Researcher: The target is a lipoprotein SmpA/OmlA domain-containing protein from Bacteroidota: MPCSNRKNILRHLRSLPVVFQLSIVLFSLISCNRKINFEKNKWDETTDPVFPSVYRPQMLEDLTTNHKLIGLSYKELVNFLGSPDYKELNSIVYNIVVDYGSDIDPVYYKKMEFSYSKDSVITSFRIMEWKK

The starting antibody Fv is: VH: QVQLVQSGAEVKKPGSSVKVSCKASGGTFSNYAVSWVRQAPGQGLEYLGYIDDLGIEINYNEKFKGRVTITADKSTSTAYMELSSLRSEDTAVYYCAREDEDFDSSGGYFDVWGQGTMVTVSS VL: DVVMTQSPLSLPVTLGQPASISCRSSQSLVDLNGDTSLNWFQQRPGQSPRRLIYKGSNRASGVPDRFSGSGSGTDFTLKISRVEAEDVGVYYCMQFLKTQSTFGQGTKLEIK

The two are predicted to dock like this:
Amino acid sequence: MPCSNRKNILRHLRSLPVVFQLSIVLFSLISCNRKINFEKNKWDETTDPVFPSVYRPQMLEDLTTNHKLIGLSYKELVNFLGSPDYKELNSIVYNIVVDYGSDIDPVYYKKMEFSYSKDSVITSFRIMEWKK
Amino acid sequence: QVQLVQSGAEVKKPGSSVKVSCKASGGTFSNYAVSWVRQAPGQGLEYLGYIDDLGIEINYNEKFKGRVTITADKSTSTAYMELSSLRSEDTAVYYCAREDEDFDSSGGYFDVWGQGTMVTVSS
Amino acid sequence: DVVMTQSPLSLPVTLGQPASISCRSSQSLVDLNGDTSLNWFQQRPGQSPRRLIYKGSNRASGVPDRFSGSGSGTDFTLKISRVEAEDVGVYYCMQFLKTQSTFGQGTKLEIK
């Protein structure tokens, strides 16, 4: 179950006995809140190219705290994380979460943006979050 | 099937420059870095440099820094390597090779090579 | 620079016998994902190089299963289980951990 579907899971459970509802909710909450170590195969996993891997939010803390990202060359970063989702003027971006709700444009996103020097070395990164 | 087709052989005088082209055929240049490697007669392979598919990173072997310029034209799927201030020891076959920017298990470094371009530097 | 050292530089082998080529790097080739940043190439006489092994041990498409790569860290081996006449050529290891890739000196395999 994707973590982004917790609210929908609760709606569908109303017809079940309360004991089953509590067990399913508890299992879902434990799974959705889990923080996991970075793993490239899961970070780059995609079933729909419009959406980032569902594992990226779970890996973000490990990635940002337990890995030395500043000082990597662009080639080293791409080898580590895979291709960026897109390039901005002086930065590259990996999508962490994108939620469209029922809209054609996003209503929420979280992104990781890397800045690089003229020598193509990563100088900083930031986590950007936006909500409609 | 992608092929890398290089420009023809060149004979150059010392002190001049040479520009070798490398064109992707049967596919696109997108999502692939291009590397340049040379091989002097009877010698091993020597890395010259690379350019990524987004143009973010251009890397040169320190031995050739200042003499090698690597460029790419995405619209024609063609990469170029220019070597200036030619010397007789620059006589070699020059190869381009492709790198998959995603570095996945099906791609990787130097999976497709050009046919090579002989550059002869003589007076 | 990461220095790649191959041995032997010349390898005469009897047809049908195994061959083993060693490659050593001046530093570990393990990348941030734990993968080995080493490829092996074959160059037959008069031809462009072709990739045999990628990421230390993975056989490239179309490469016969008599070729295998092994090793870790700084020591790597290319093995040919039974040498055939078509295997004549020069074999190179290459590191791609650093942005400036470097090759070993090459091992010339010959049939004696």
């Amino acid at each position: 179950m994707p973590c982004s579907n917790r609210k929908n899971i609760l709606r569908h459970l109303r017809s079940l006995p309360v004991v089953f509802q509590l067990s399913i909710v508890l299992f879902s909450l434990i799974s959705c809140n889990r923080k996991i170590n970075f793993e490239k195969n899961k970070w780059d996993e995609t079933t729909d190219p419009v959406f980032p891997s569902v594992y990226r939010p779970q890996m973000l803390e490990d990635l940002t705290t337990n890995h030395k990202l500043i000082g990597l060359s662009y080639k080293e970063l791409v080898n580590f994380l895979g291709s960026p989702d897109y390039k901005e003027l002086n930065s590259i971006v990996y999508n962490i979460v994108v939620d469209y709700g029922s809209d054609i444009d996003p209503v929420y996103y979280k992104k990781m943006e890397f800045s690089y020097s003229k020598d193509s070395v990563i100088t900083s990164f930031r986590i950007m979050e936006w909500k409609k | 099937q992608v092929q890398l087709v290089q420009s023809g052989a060149e004979v150059k005088k010392p002190g001049s420059s040479v520009k070798v082209s490398c064109k992707a055929s049967g596919g696109t240049f997108s999502n692939y870095a291009v590397s340049w490697v040379r091989q002097a007669p009877g010698q091993g392979l020597e890395y010259l440099g690379y350019i990524d598919d987004l143009g973010i990173e251009i890397n040169y072997n320190e031995k050739f820094k200042g003499r090698v310029t690597i460029t790419a034209d995405k619209s024609t799927s063609t990469a170029y390597m220019e070597l200036s201030s030619l010397r007789s020891e620059d006589t070699a076959v020059y190869y381009c090779a492709r790198e998959d920017e995603d570095f996945d298990s099906s791609g990787g470094y130097f999976d497709v090579w050009g046919q090579g371009t002989m550059v002869t530097v003589s007076s | 620079d990461v220095v790649m050292t191959q041995s032997p530089l010349s390898l005469p082998v009897t047809l049908g016998q195994p061959a083993s080529i060693s490659c050593r790097s001046s530093q570990s080739l393990v990348d941030l994902n734990g993968d080995t940043s080493l490829n092996w190439f074959q160059q037959r006489p008069g031809q462009s190089p072709r990739r045999l092994i990628y990421k230390g041990s993975n056989r490239a498409s179309g490469v016969p299963d008599r070729f295998s790569g092994s090793g870790s860290g700084t020591d790597f081996t290319l093995k040919i289980s039974r040498v055939e006449a078509e295997d004549v050529g020069v074999y190179y290891c290459m590191q791609f951990l650093k942005t400036q890739s470097t090759f070993g000196q090459g091992t010339k395999l010959e049939i004696k």

Modeller: All structures and binding effects discussed here are computed predictions, not laboratory measurements.

Researcher: Numbering each chain sequentially, would leaving out VL S101→W mean missing a better binder?

Modeller: No, drop it; predicted binding declines. This CDR-L3 serine only grazes target K75, and with tryptophan the antibody has no reliable placement. The large ring may not fit there.

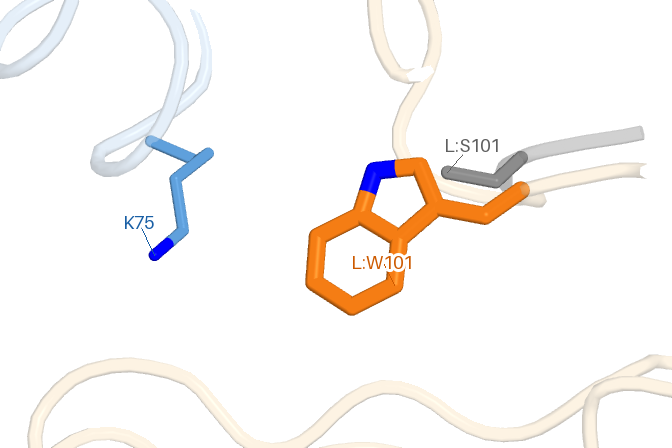
VL S101→W beside target K75, with the old side chain gray, the new one orange and the target blue. Here and below, any dashes link polar atoms that lie close in one sampled model; the description keeps to bonds found in a majority of the models.

Researcher: Report the expected outcome of VH E57→S/VL L32→E relative to the reference, still the starting design.

Modeller: Binding is likely impaired. In CDR-H2, VH E57 rests against target Y74 and S120 and hydrogen-bonds to the K75 backbone. In CDR-L1, VL L32 packs against target L72 and F80. The variant has no dependable pose. Serine may be too short, and glutamate brings charge to a hydrophobic patch, but their effects cannot be separated.

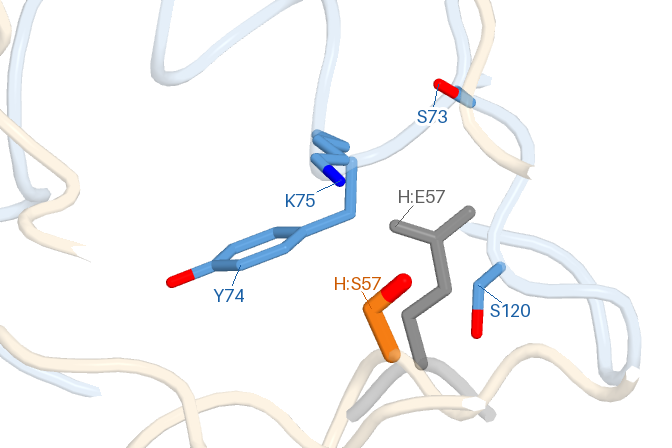
VH E57→S with target S73, Y74, K75 and S120.

Researcher: Suppose VH D102→S were present. Would this be a poorer binder?

Modeller: No, a better one by prediction, and it becomes the reference. Neither residue at this CDR-H3 position touches the target consistently, but VH Y109 gains a hydrogen bond to target N79. The benefit seems indirect: removing the charge may let the loop settle differently.

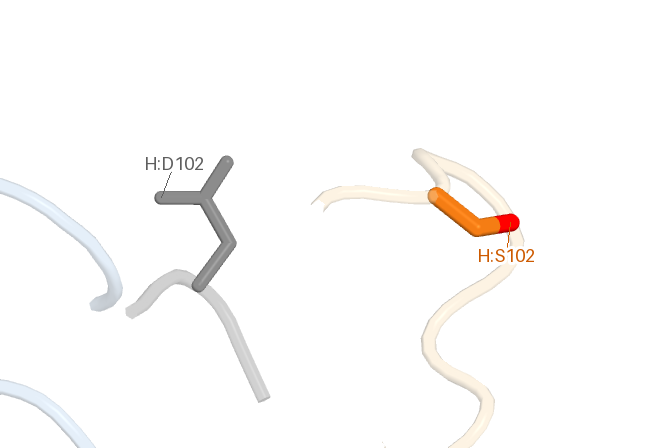
VH D102→S, with the old binder overlaid on the new pose and no target residue near enough to draw.

Researcher: Should VH E57→S/VH Y109→R/VL L32→N go into affinity maturation?

Modeller: No; it is predicted to undermine binding severely. In the reference, VH Y109 lies against target K75 and bonds to N79, VH E57 holds the K75 backbone, and VL L32 covers target L72 and F80. No convincing complex emerges, perhaps because all these footholds change together.

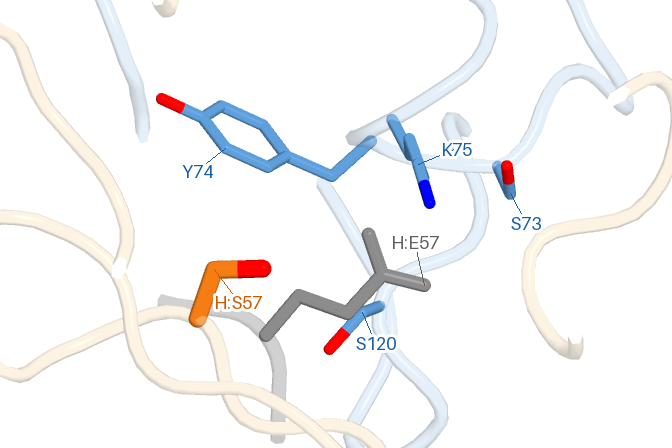
VH E57→S, overlaid on the earlier pose, with target S73, Y74, K75 and S120.

Researcher: How does VH L54→H/VH Y109→K fare against the reference?

Modeller: It fares far worse in the prediction, with no trustworthy placement. VH L54 in CDR-H2 leans on target K87, and VH Y109 meets K75 and N79. A new lysine could be repelled by target K75, although the histidine may share the blame.

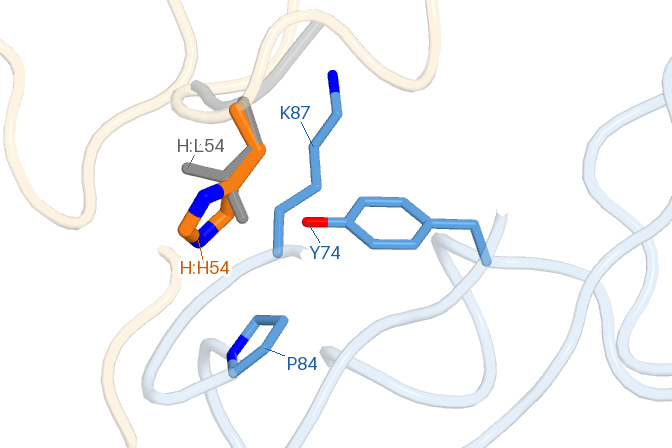
VH L54→H with target Y74, P84 and K87.

Researcher: In which direction does VH D53→T/VH E101→F/VL F96→T push binding?

Modeller: Upward, as modelled, and all three replacements enter the reference. VH E101 in CDR-H3 has no stable contact, whereas phenylalanine packs against target V78, a suitably hydrophobic partner. VH 53 in CDR-H2 gives up faint contact with target Y74 and S83, while VL 96 in CDR-L3 goes from grazing N79 to grazing K75 too. Elsewhere, VH F103 reaches target N41 and VH Y109 leaves K75. The new ring is a plausible cause, but it does not arrive alone.

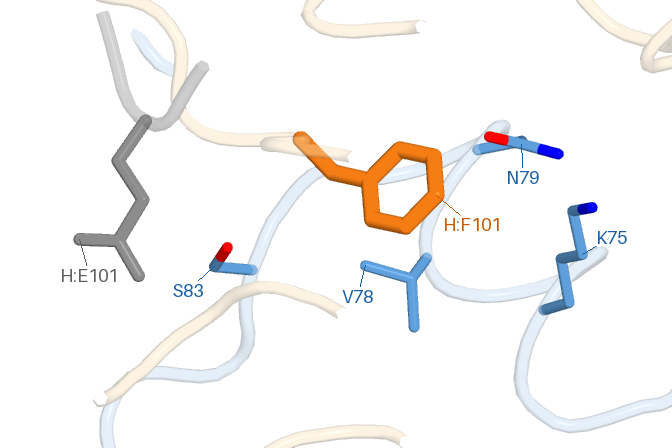
VH E101→F with target K75, V78, N79 and S83, the old binder overlaid on the new pose.

Researcher: Would leaving out the reversal VL T96→F mean missing a better binder?

Modeller: No, it is expected to bind about the same, so threonine stays. Threonine brushes target K75 and N79, phenylalanine only K75. VH F103 and VH Y109 gain packing against target K40 and K75 respectively, while VL K55 approaches the like-charged K40. This suggests the preceding gain comes from the VH replacements.

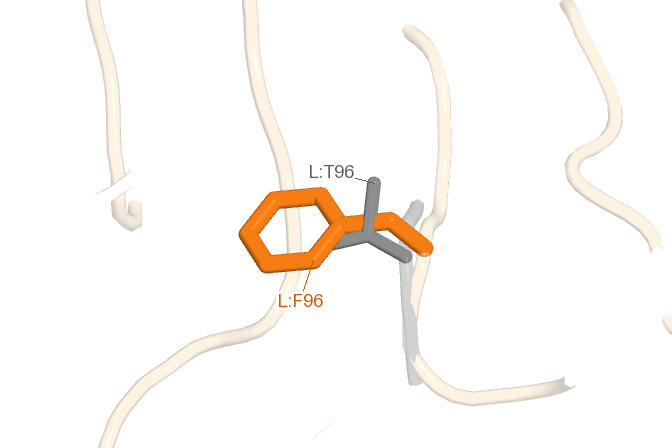
VL T96→F, with no target residue near enough to draw.

Researcher: Report the expected outcome of VH S102→R/VL T96→S.

Modeller: Likely comparable to the reference, which stays. VH S102 only skims target S83; arginine packs against G82 and S83, hydrogen-bonds to S83 and makes a backbone hydrogen bond to K40. VL S96 turns a light touch on target K75 into a hydrogen bond. The antibody also shifts: VH E57 and N59 bond to target S120 and VH F101 reaches Y74, but VH L54 loses its bond to K87 and VH I56 leaves I92 and Y116. Gains and losses apparently cancel.

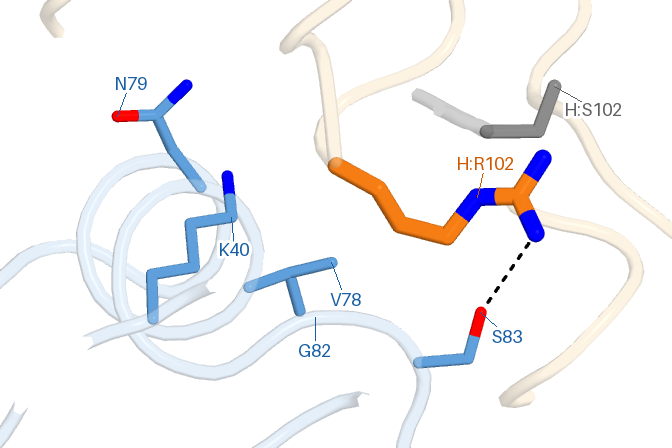
VH S102→R with target K40, V78, N79, G82 and S83, the old binder overlaid on the new pose.

Researcher: Suppose VH D52→N/VH F101→M/VL N33→G were present. Would this be a poorer binder?

Modeller: Yes, a far poorer one by prediction. In the reference, VH D52 in CDR-H2 contacts target Y74, and VH F101 contacts V78. VL N33 in CDR-L1 sits against target K40 and F80 and hydrogen-bonds to the backbone of N79 and F80. Glycine has no side chain for that job, but without a credible pose the main cause is uncertain.

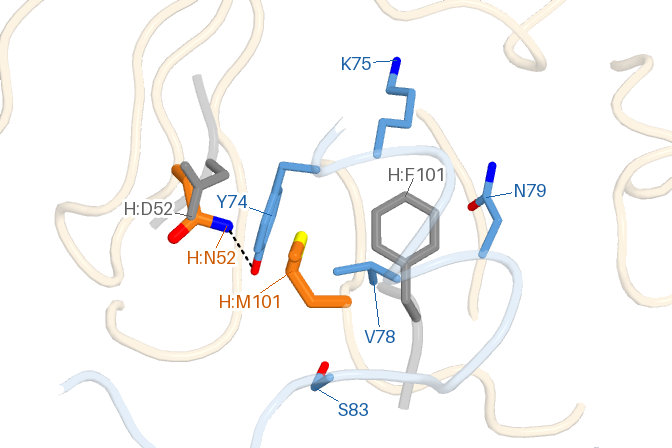
VH F101→M and VH D52→N with target Y74, K75, V78, N79 and S83.

Researcher: Should VH I56→V/VL N33→S go into affinity maturation?

Modeller: No; it seems to weaken computed binding. At VH 56 in CDR-H2, valine keeps the packing against target Y74, K87 and Y116 and the backbone hydrogen bond to S120, but no longer reaches I92. VL S33 loses asparagine's hydrogen bonds and merely grazes target F80. VH L54 trades its bond to target K87 for contact with P84, and VH F103 reaches K40. Both shorter side chains probably fit less fully.

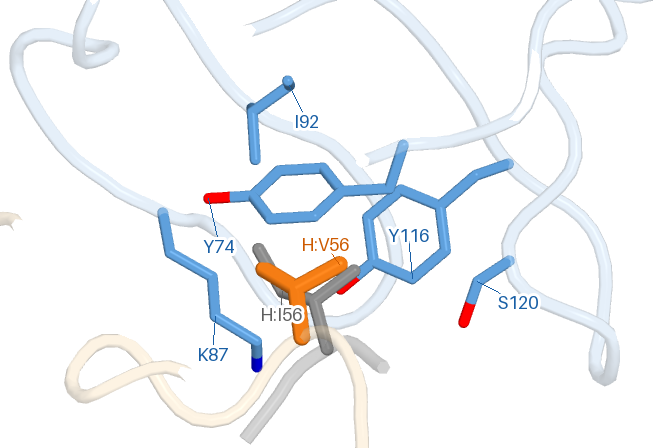
VH I56→V with target Y74, K87, I92, Y116 and S120.

Researcher: How does VH L54→Y/VH I56→L/VH F101→Q fare against the reference?

Modeller: It is predicted to fare far worse, and finds no reliable pose. The replacements alter the CDR-H2 residues that bond to target K87 and fill the patch around Y74, I92 and Y116. Extra bulk and different branching may fit poorly there, and polar glutamine is a less natural partner for target V78.

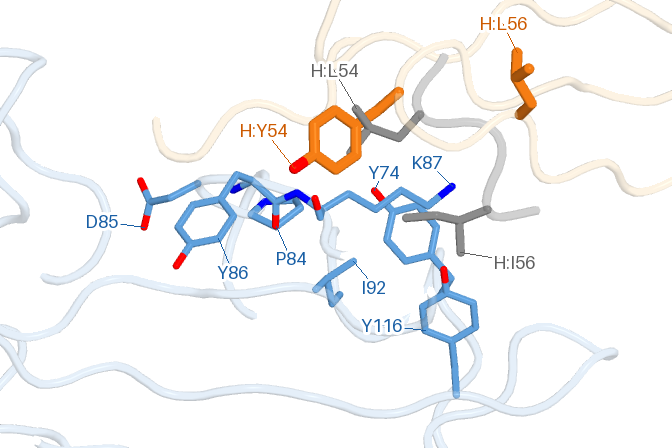
VH I56→L and VH L54→Y, overlaid on the earlier pose, with target residues including Y74, K87, I92 and Y116.

Researcher: In which direction does VH D104→S/VH Y109→G push binding?

Modeller: Upward in the prediction, making this the reference. VH 104 has no lasting contact before or after, and glycine gives up tyrosine's packing and hydrogen bond with target N79. However, VH F101 gains target Y74 and a backbone-to-backbone hydrogen bond with N79, and VH S102 gains a backbone hydrogen bond to K40, while VH F103 leaves N41 and D44. Less bulk and charge may let CDR-H3 seat better, though neither replacement is isolated.

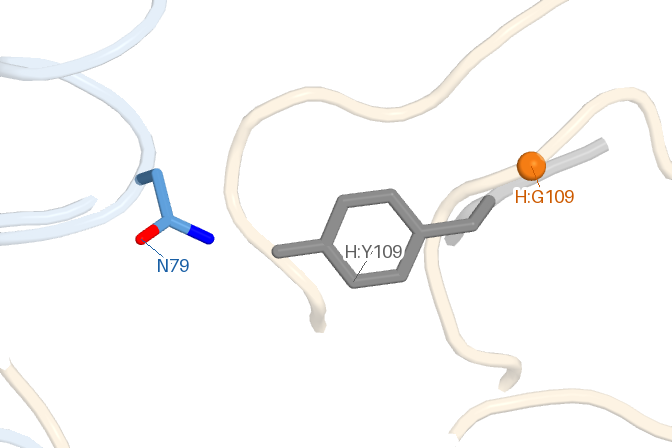
VH Y109→G beside target N79.

Researcher: Would leaving out VH L54→A/VH F101→D mean missing a better binder?

Modeller: No, drop it; modelled binding declines. Alanine loses the backbone hydrogen bond to target K87. Aspartate exchanges phenylalanine's contacts with target Y74, K75, V78 and N79 for a backbone hydrogen bond to S83. VH F103 picks up target K75, but VH S102 loses its bond to K40. A small acid probably cannot replace the ring's broad packing.

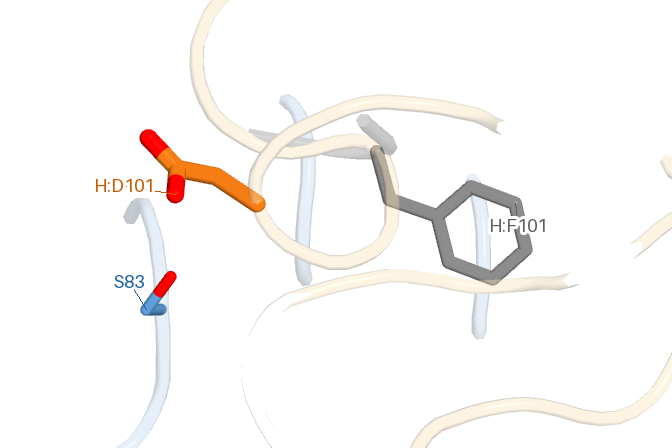
VH F101→D beside target S83, the old binder overlaid on the new pose.

Researcher: Report the expected outcome of VH I56→W/VH F101→Q/VL L32→V.

Modeller: Binding is likely much impaired, with no dependable placement. Tryptophan may overfill isoleucine's site by target I92 and Y116, glutamine removes the ring lying on Y74, K75 and V78, and valine may fall short of L72 and F80.

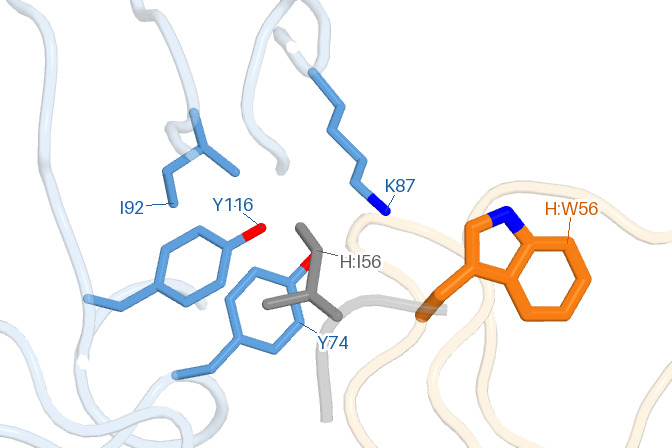
VH I56→W, overlaid on the earlier pose, with target Y74, K87, I92 and Y116.

Researcher: Which design ranks best overall?

Modeller: The one carrying VH D53→T/VH E101→F/VH D102→S/VH D104→S/VH Y109→G/VL F96→T. It is predicted to bind far better than the start, with moderate confidence in its interface.

Its sequence is: VH: QVQLVQSGAEVKKPGSSVKVSCKASGGTFSNYAVSWVRQAPGQGLEYLGYIDTLGIEINYNEKFKGRVTITADKSTSTAYMELSSLRSEDTAVYYCAREDFSFSSSGGGFDVWGQGTMVTVSS VL: DVVMTQSPLSLPVTLGQPASISCRSSQSLVDLNGDTSLNWFQQRPGQSPRRLIYKGSNRASGVPDRFSGSGSGTDFTLKISRVEAEDVGVYYCMQTLKTQSTFGQGTKLEIK

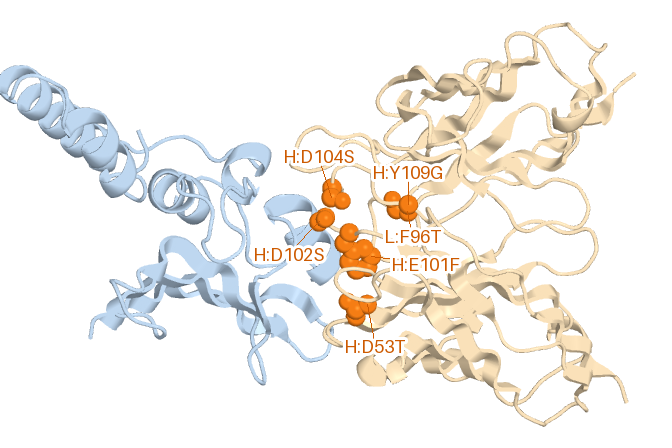
The final complex, with the target pale blue, the binder pale orange and side chains that differ from the start as orange spheres.

Researcher: What does this target want from a binder?

Modeller: The predictions favor surrounding the target helix from Y74 to F80 with hydrophobic packing and backbone hydrogen bonds. In CDR-H2, that means isoleucine at VH 56 against target Y74, I92 and Y116, leucine at VH 54 by K87, and glutamate at VH 57 reaching the K75 backbone, supported by VH Y50 and D52. In CDR-L1, they favor leucine at VL 32 on target L72 and F80, and asparagine at VL 33 for the backbone of N79 and F80, with VL D31 also bonding to N79.

In CDR-H3, they favor phenylalanine at VH 101 and small, neutral residues at VH 102, 104 and 109. Each improvement removes an acid from this loop, although VH E99 remains and forms a salt bridge with target K75.

They disfavor tryptophan at VL 101, and combinations that reshape VH 54 or 56, shorten VH 57 or VL 33, make VL 32 or VH 101 polar, or put positive charge at VH 109. Because most replacements come in groups, these preferences for single positions remain inferences.